The target was S-adenosylmethionine decarboxylase from Myxococcales.

Target sequence: MECDGPSLRDRARVEAFIDTVMGALSLRAAAPRMVHVFPGHAGVTALELLTESHLAIHTFPEHGALTLNLYCCKRRPSFDWAVALREAFGAKRVVVRELRREVEGPRP

Starting binder sequence: SNYLTAAAYLLANAQFLPDGAEDTLHEALMASNDKKKRKAFMPKLKKYAKILKKPMKKIFGDAEDVDEAEKLLDQADAEDNQ

Here is the predicted structure of the unmutated complex.
């Protein structure tokens, strides 16, 4: 089944989500944000690089899915990934792993 | 940069890579401006891309983004060897 997730092809929506995460976790970037749209399915890769942390994201618009990796020193408050992803991309299913937070976006 | 784009893609998908990949990729990203360090990380990055192909085909039906990441790594490697 094809679910067109226009928000997952929208680099501005991905960047706004990153802004939301950075603000909620009180993180400040140490380098310019990297954003790249892959050919073909127009999946978006984004990286926010901090001195001791990072947030890396890739979207799969053809599957209505998103993967991410957040590396953080545990100085942040609890963050509700399911709510944030639902608000940003309409995510209906989120899986977070204890050792590293990996989140899969909405599925059609 | 091609190096940075490929490393970030791999890191976003590190759940499918061997233990320790996240740490290695973090270091590779921190080294993006150092030619000597980029060259040292390149074999590992290419290995991770190859490892990622099977999970991507199985879960998402194709490995087009992994193939692109491999292309970006090859291009970055070629530039570092000029």
């Amino acid at each position: 089944m094809e679910c067109d997730g226009p928000s997952l092809r929208d680099r501005a929506r991905v960047e706004a989500f990153i802004d939301t995460v950075m603000g909620a976790l009180s993180l400040r970037a140490a380098a310019p944000r990297m954003v790249h749209v892959f050919p073909g399915h127009a999946g978006v890769t984004a990286l926010e690089l901090l001195t001791e942390s990072h947030l890396a994201i890739h979207t799969f618009p053809e599957h209505g899915a998103l993967t991410l990796n957040l590396y953080c020193c545990k100085r942040r408050p609890s963050f509700d990934w399911a709510v944030a992803l639902r608000e940003a991309f309409g995510a209906k299913r989120v899986v977070v792993r204890e050792l590293r937070r990996e989140v899969e976006g909405p599925r059609p | 940069s091609n190096y940075l784009t490929a490393a970030a893609y791999l890191l976003a998908n590190a759940q499918f890579l061997p233990d320790g990949a996240e740490d290695t990729l973090h270091e590779a990203l921190m080294a993006s401006n150092d030619k000597k360090k980029r060259k040292a990380f390149m074999p590992k990055l290419k290995k991770y891309a190859k490892i990622l192909k099977k999970p991507m085909k199985k879960i998402f039906g194709d490995a087009e983004d992994v193939d692109e990441a491999e292309k970006l790594l090859d291009q970055a490697d070629a530039e570092d060897n000029q």

Nothing here rests on a binding measurement: every structure and every effect is a computed prediction.

## Step 1: L11A and A63S

The binder's L11, in helix 1, lay against the target's H54, A56 and N69, while its loop residue A63 had no lasting contact. Together, L11A and A63S were predicted to improve binding, and this design became the reference, the best so far and the basis for further mutations.

A11 only grazed the leucine's partners, and S63 stayed clear of the target, but the binder's E22 and D23 now reached the target's Y71. A smaller residue at 11 may have let helix 2 settle closer, although neither mutation was tested alone.

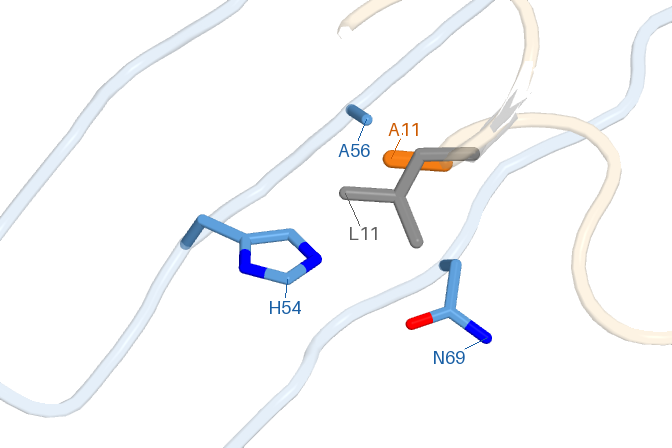
L11A beside the target's H54, A56 and N69, with the old side chain in gray, the new one in orange and target residues in blue. The close-ups each come from a single predicted structure, whose polar contacts are dashed; the text counts only contacts that most of the models share.

## Step 2: A11L, N13Y and D65I

The binder's N13 hydrogen-bonded to the target's T67. Its D65, in helix 4, touched the target's F38 and hydrogen-bonded to H58, and A11 made only light contact. Combining A11L, N13Y and D65I was predicted to impair binding, so the reference stood.

The binder shifted on the target: L11 met H54, Y13 met F38, T45 and H58, and I65 met M34. Both hydrogen bonds disappeared, as did the hold of the binder's L4 on M34 and L47. The new hydrophobic contacts apparently did not make up for the original fit.

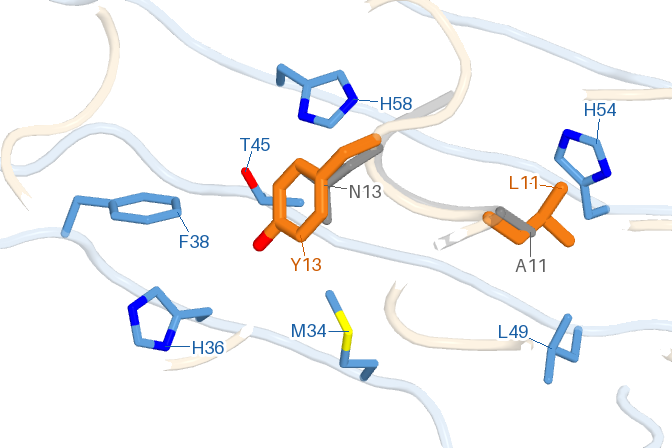
N13Y and A11L, with the old binder laid onto the new pose, near the target's M34, F38, T45, H54 and H58.

## Step 3: T5Y, H26L and F60Y

In helix 2, the binder's H26 nestled against the target's E52, S53, H54 and Y71, hydrogen-bonding to H54 and the T51 backbone. Its T5 touched the target's H36 and F38, and its F60 touched the target's F60 and H63. T5Y, H26L and F60Y were predicted to impair binding severely and were dropped.

Y5 traded the target's F38 for M34, and Y60 kept the old contacts while adding A65. L26 still touched the target, but its side chain cannot form hydrogen bonds. That loss was a plausible cause, though the tyrosines may have contributed.

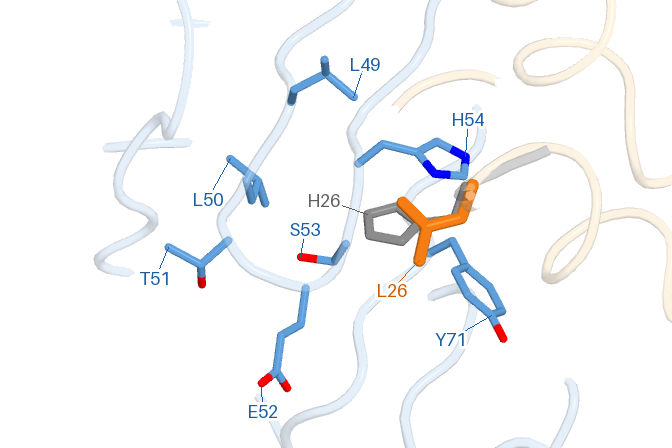
H26L among the target's T51, E52, S53, H54 and Y71.

## Step 4: T5I

T5I changed the helix 1 threonine that rested on the target's H36 and F38. Predicted binding was essentially unchanged, and the reference kept T5.

Isoleucine preserved both contacts and also reached the target's M34. Both side chains branch at the beta carbon, which suggested that their shape mattered more here than the hydroxyl.

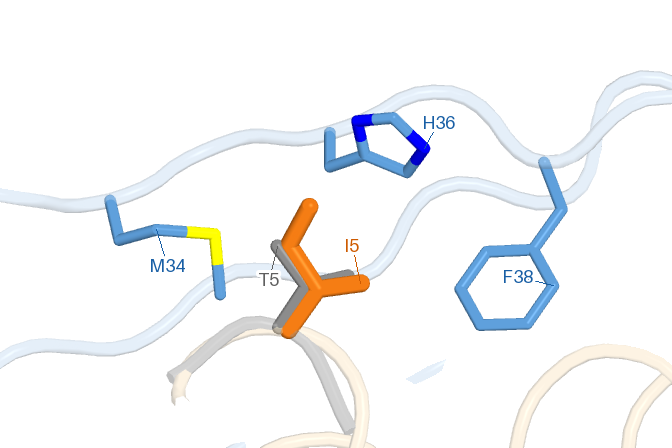
T5I with the target's M34, H36 and F38.

## Step 5: A11I and E22D

The binder's E22 touched the target's Y71, hydrogen-bonded to N69 and formed a salt bridge with R101, while A11 skimmed H54, A56 and N69. The prediction for A11I with E22D was impaired binding, and neither was kept.

The shorter D22 retained only Y71. I11 pressed on the target's H54 and N69, and the binder's H26 lost its bond to the T51 backbone. Either the added bulk or the shortened reach could have been responsible.

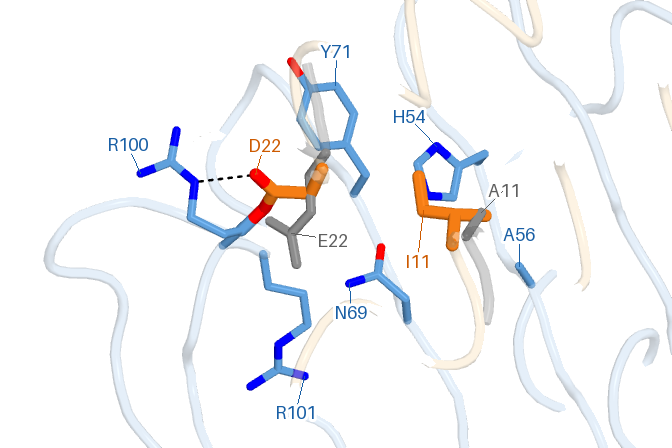
E22D and A11I near the target's H54, N69, Y71 and R101.

## Step 6: E22F

E22F put an aromatic ring in place of the helix 2 glutamate that engaged the target's N69, Y71 and R101. It left predicted binding about where it was and was not adopted.

F22 lay on N69 and Y71, and the binder's A11, A12 and Q15 gained hydrogen bonds to N69. The salt bridge thus seemed dispensable, perhaps because these contacts offset its loss.

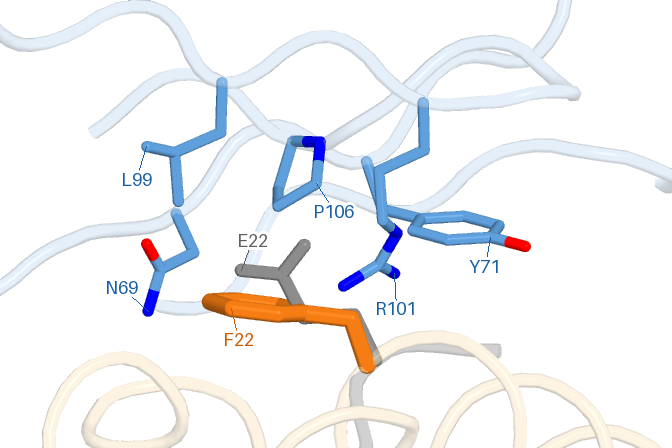
E22F with the target's N69, Y71 and R101.

## Step 7: G20E and F60M

The binder's loop residue G20 had no stable partner. Its F60, in helix 3, leaned on the target's F60 and H63, with a backbone hydrogen bond to the latter. G20E and F60M made no appreciable difference to predicted binding, and the reference remained.

E20 found no partner either, and M60 reproduced the phenylalanine's contacts, although the binder's E64 lost a hydrogen bond to the target's H41. A flexible hydrophobic side chain seemed able to stand in for the ring.

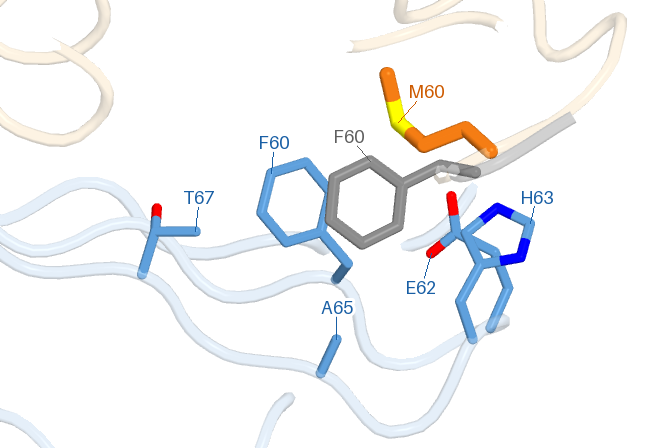
F60M beside the target's F60, H63 and A65.

## Step 8: P55E

P55E replaced a helix 3 proline that had no sustained contact with the target. This mutation was predicted to improve binding and entered the reference.

E55 did not engage the target either. Nearby, the target's H63 exchanged its hydrogen bond with the binder's F60 backbone for one with the binder's D62. The contacts did not clearly explain the gain, but proline lacks the backbone NH that helices use, so glutamate may have steadied helix 3.

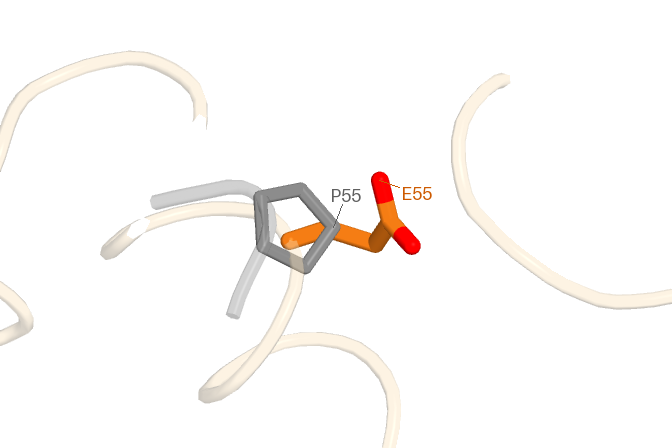
P55E, with no target residue close enough to be drawn.

## Step 9: Y9H and D65N

The binder's Y9 and D65 both touched the target's F38 and H58. D65 also hydrogen-bonded to H58, despite lying near the similarly charged target residue E62. Y9H with D65N was predicted to impair binding and was discarded.

H9 bonded to H58 but left F38, while N65 turned toward the target's H41 and E62. The binder's D62 and E64 lost their hydrogen bonds too. Removing the charge repulsion apparently counted for less than preserving the arrangement around F38 and H58.

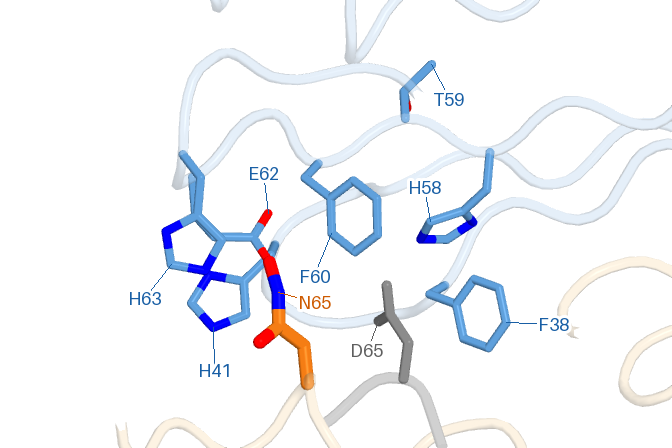
D65N among the target's F38, H41, H58 and E62.

## Step 10: E22V

In the current reference, the binder's E22 touched only the target's Y71. Impaired binding was predicted for E22V, so glutamate stayed.

V22 still touched Y71, but farther away the binder's Y9 lost the target's F38, and its D62 lost the bond to H63. Phenylalanine had been tolerated here, so hydrophobicity alone was an unlikely cause. Valine's branched shape, which suits helices poorly, may have disturbed the start of helix 2.

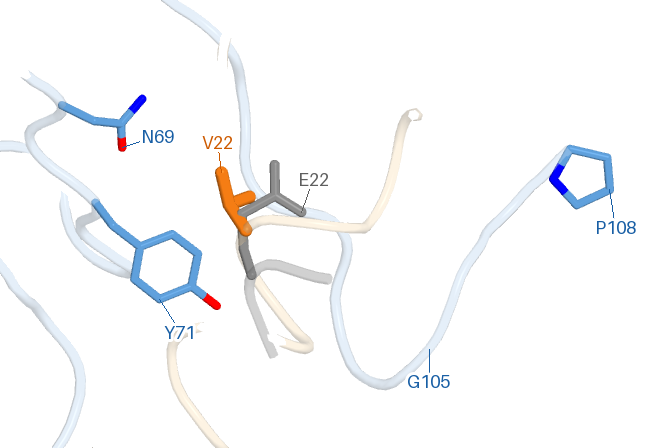
E22V near the target's N69 and Y71.

## Step 11: Y9F, E22S and D23S

The binder's Y9 rested on the target's F38 and H58. Its E22 and D23 both touched the target's Y71, with D23 also forming a hydrogen bond. Y9F, E22S and D23S were together predicted to improve binding, and all were carried into the new reference.

F9 held the same contacts without a hydroxyl. Both serines touched Y71, and although the hydrogen bond from position 23 vanished, S22 formed one with the target's N69. Small polar residues may have fitted this edge well, but no single mutation could be credited.

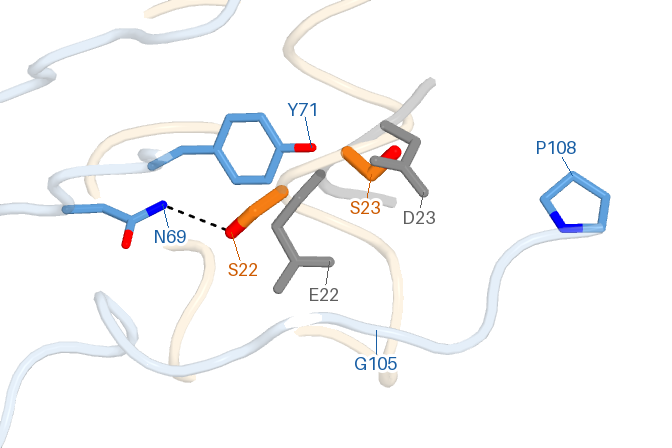
E22S and D23S with the target's N69 and Y71.

## Step 12: L4V and F9Y

In helix 1, L4 spanned the target's M34 and L47, and F9 covered its F38 and H58. L4V and F9Y were predicted to impair binding, leaving the reference as it was.

V4 no longer reached L47, Y9 lost F38, and the binder's L29 came away from the target's H54. Valine was probably too short to span the hydrophobic patch, though the restored hydroxyl at 9 may also have played a part.

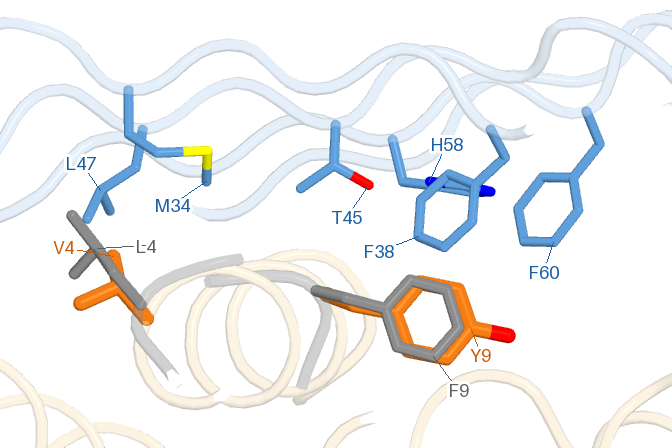
F9Y and L4V near the target's M34, F38, L47 and H58.

## Step 13: S23Q and E64D

The binder's S23 touched the target's Y71, and its E64 hydrogen-bonded to the target's H41. With S23Q and E64D, predicted binding held steady, and neither was taken forward.

Each replacement kept its predecessor's contact, suggesting that both positions allowed some variation in side-chain length.

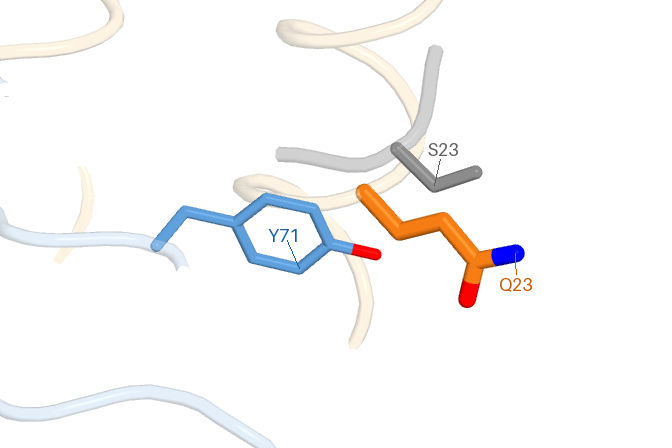
S23Q beside the target's Y71.

## Step 14: F16Y

F16Y added a hydroxyl to a helix 1 ring that just brushed the target's T67. No real change in binding was predicted, and F16 stayed.

Y16 was equally peripheral, so its hydroxyl presumably had little to gain or disrupt.

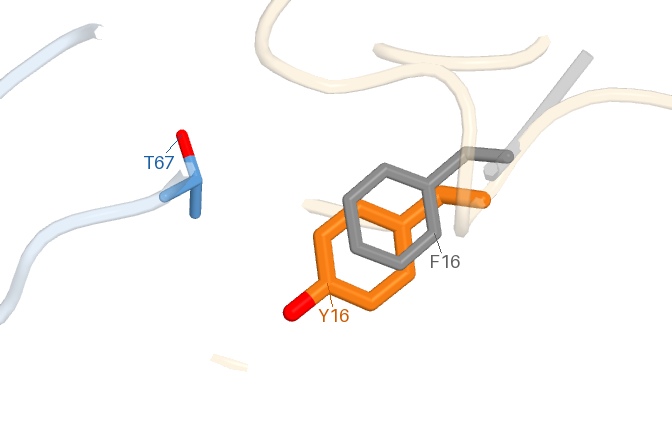
F16Y with the target's T67.

## Step 15: N13S, E64T and D65W

The binder's N13, E64 and D65 hydrogen-bonded to the target's T67, H41 and H58, respectively. N13S, E64T and D65W were predicted to impair binding greatly and were set aside.

S13 hardly reached T67, and T64 lost steady contact. W65 spread across the target's F38, H41, G43, H58, F60 and E62, bonding to E62, while the binder's F9 left F38. The original hydrogen bonds were gone, and the bulky indole may have crowded its neighbors. A broader contact did not guarantee a better predicted fit.

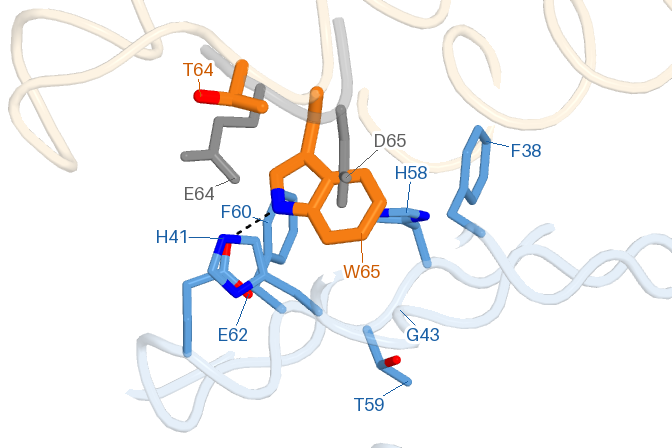
D65W and E64T among the target's F38, H41, H58, F60 and E62.

## Step 16: A12Y and H26Q

The binder's A12 sat against the target's A56, I57 and H58, with a backbone hydrogen bond to T67. Its H26 bonded to the target's T51 and H54. A12Y with H26Q was predicted to impair binding drastically, and the reference was retained.

No reliable bound arrangement emerged, so new contacts could not be assigned. Tyrosine probably could not fit where alanine lay so close to the target's strands, but losing the histidine may also have mattered.

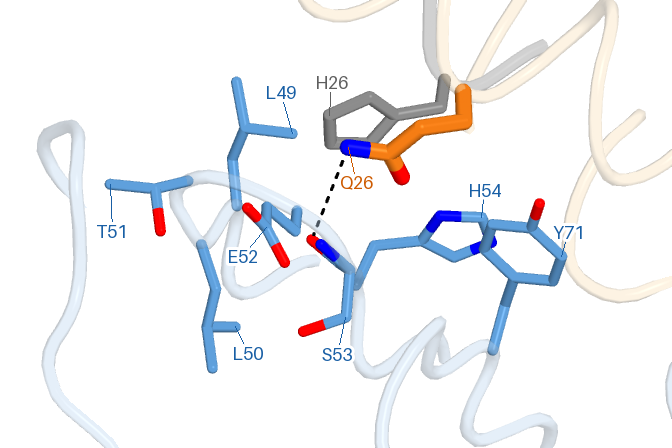
H26Q with the target's T51, E52, S53, H54 and Y71.

## Step 17: F9W, A11E and S22D

The binder's F9 lay on the target's F38 and H58, while S22 and the A11 backbone hydrogen-bonded to the target's N69. For F9W, A11E and S22D, the prediction was heavily impaired binding, and they were not kept.

The loss came despite new hydrogen bonds, from W9 to H58 and from E11 to H54 and N69, and a salt bridge from D22 to R101. Meanwhile, D22 lost N69, and the binder's H26 lost its bond to the T51 backbone. The cost of partly burying E11's charge, or of accommodating larger side chains, may have outweighed the gains.

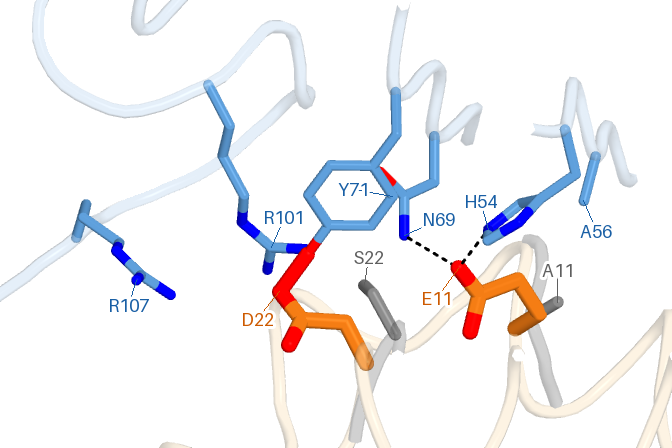
S22D and A11E near the target's H54, A56, N69, Y71 and R101.

## The final design

The best design came from step 11 and carried Y9F, L11A, E22S, D23S, P55E and A63S. It was predicted to bind far better than the starting binder, with a confidently modelled interface.

Final binder sequence: SNYLTAAAFLAANAQFLPDGASSTLHEALMASNDKKKRKAFMPKLKKYAKILKKEMKKIFGDSEDVDEAEKLLDQADAEDNQ

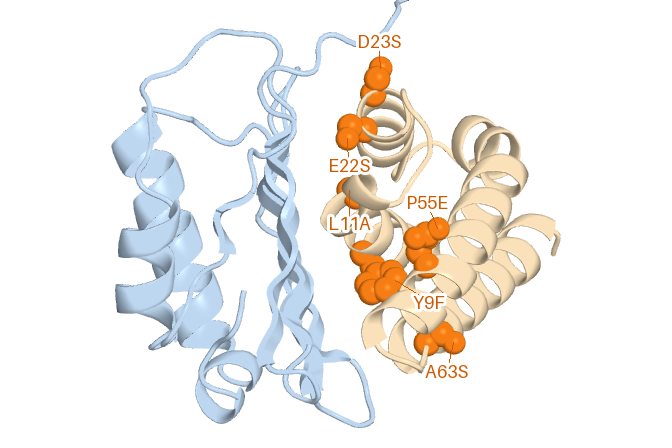
The final complex, with the target in pale blue, the binder in pale orange and side chains that differ from the start as orange spheres.

## What this target wants from a binder

The predictions favored a helix lying close against the target's strands, with alanines at binder positions 8, 11 and 12. Around them, L4 and L29 covered the target's hydrophobic patch at L47, and F9 covered F38 and H58. Position 5 accepted threonine or isoleucine, and position 60 phenylalanine or methionine.

The favored polar contacts ran from the binder's H26 to the target's T51 and H54, from N13 to T67, and from D65 to H58. Serine at 22 and an acidic residue at 64 added bonds to the target's N69 and H41. Outside the interface, glutamate was preferred to proline at 55.

The predictions argued against bulk at binder positions 11 and 12, valine at 4 or 22, aspartate at 22, and replacing N13, H26 or D65. Apart from valine at 22, these warnings came from combined mutations, so individual blame remained uncertain. Overall, preserving the close fit and its hydrogen bonds fared better than adding large side chains for extra contact.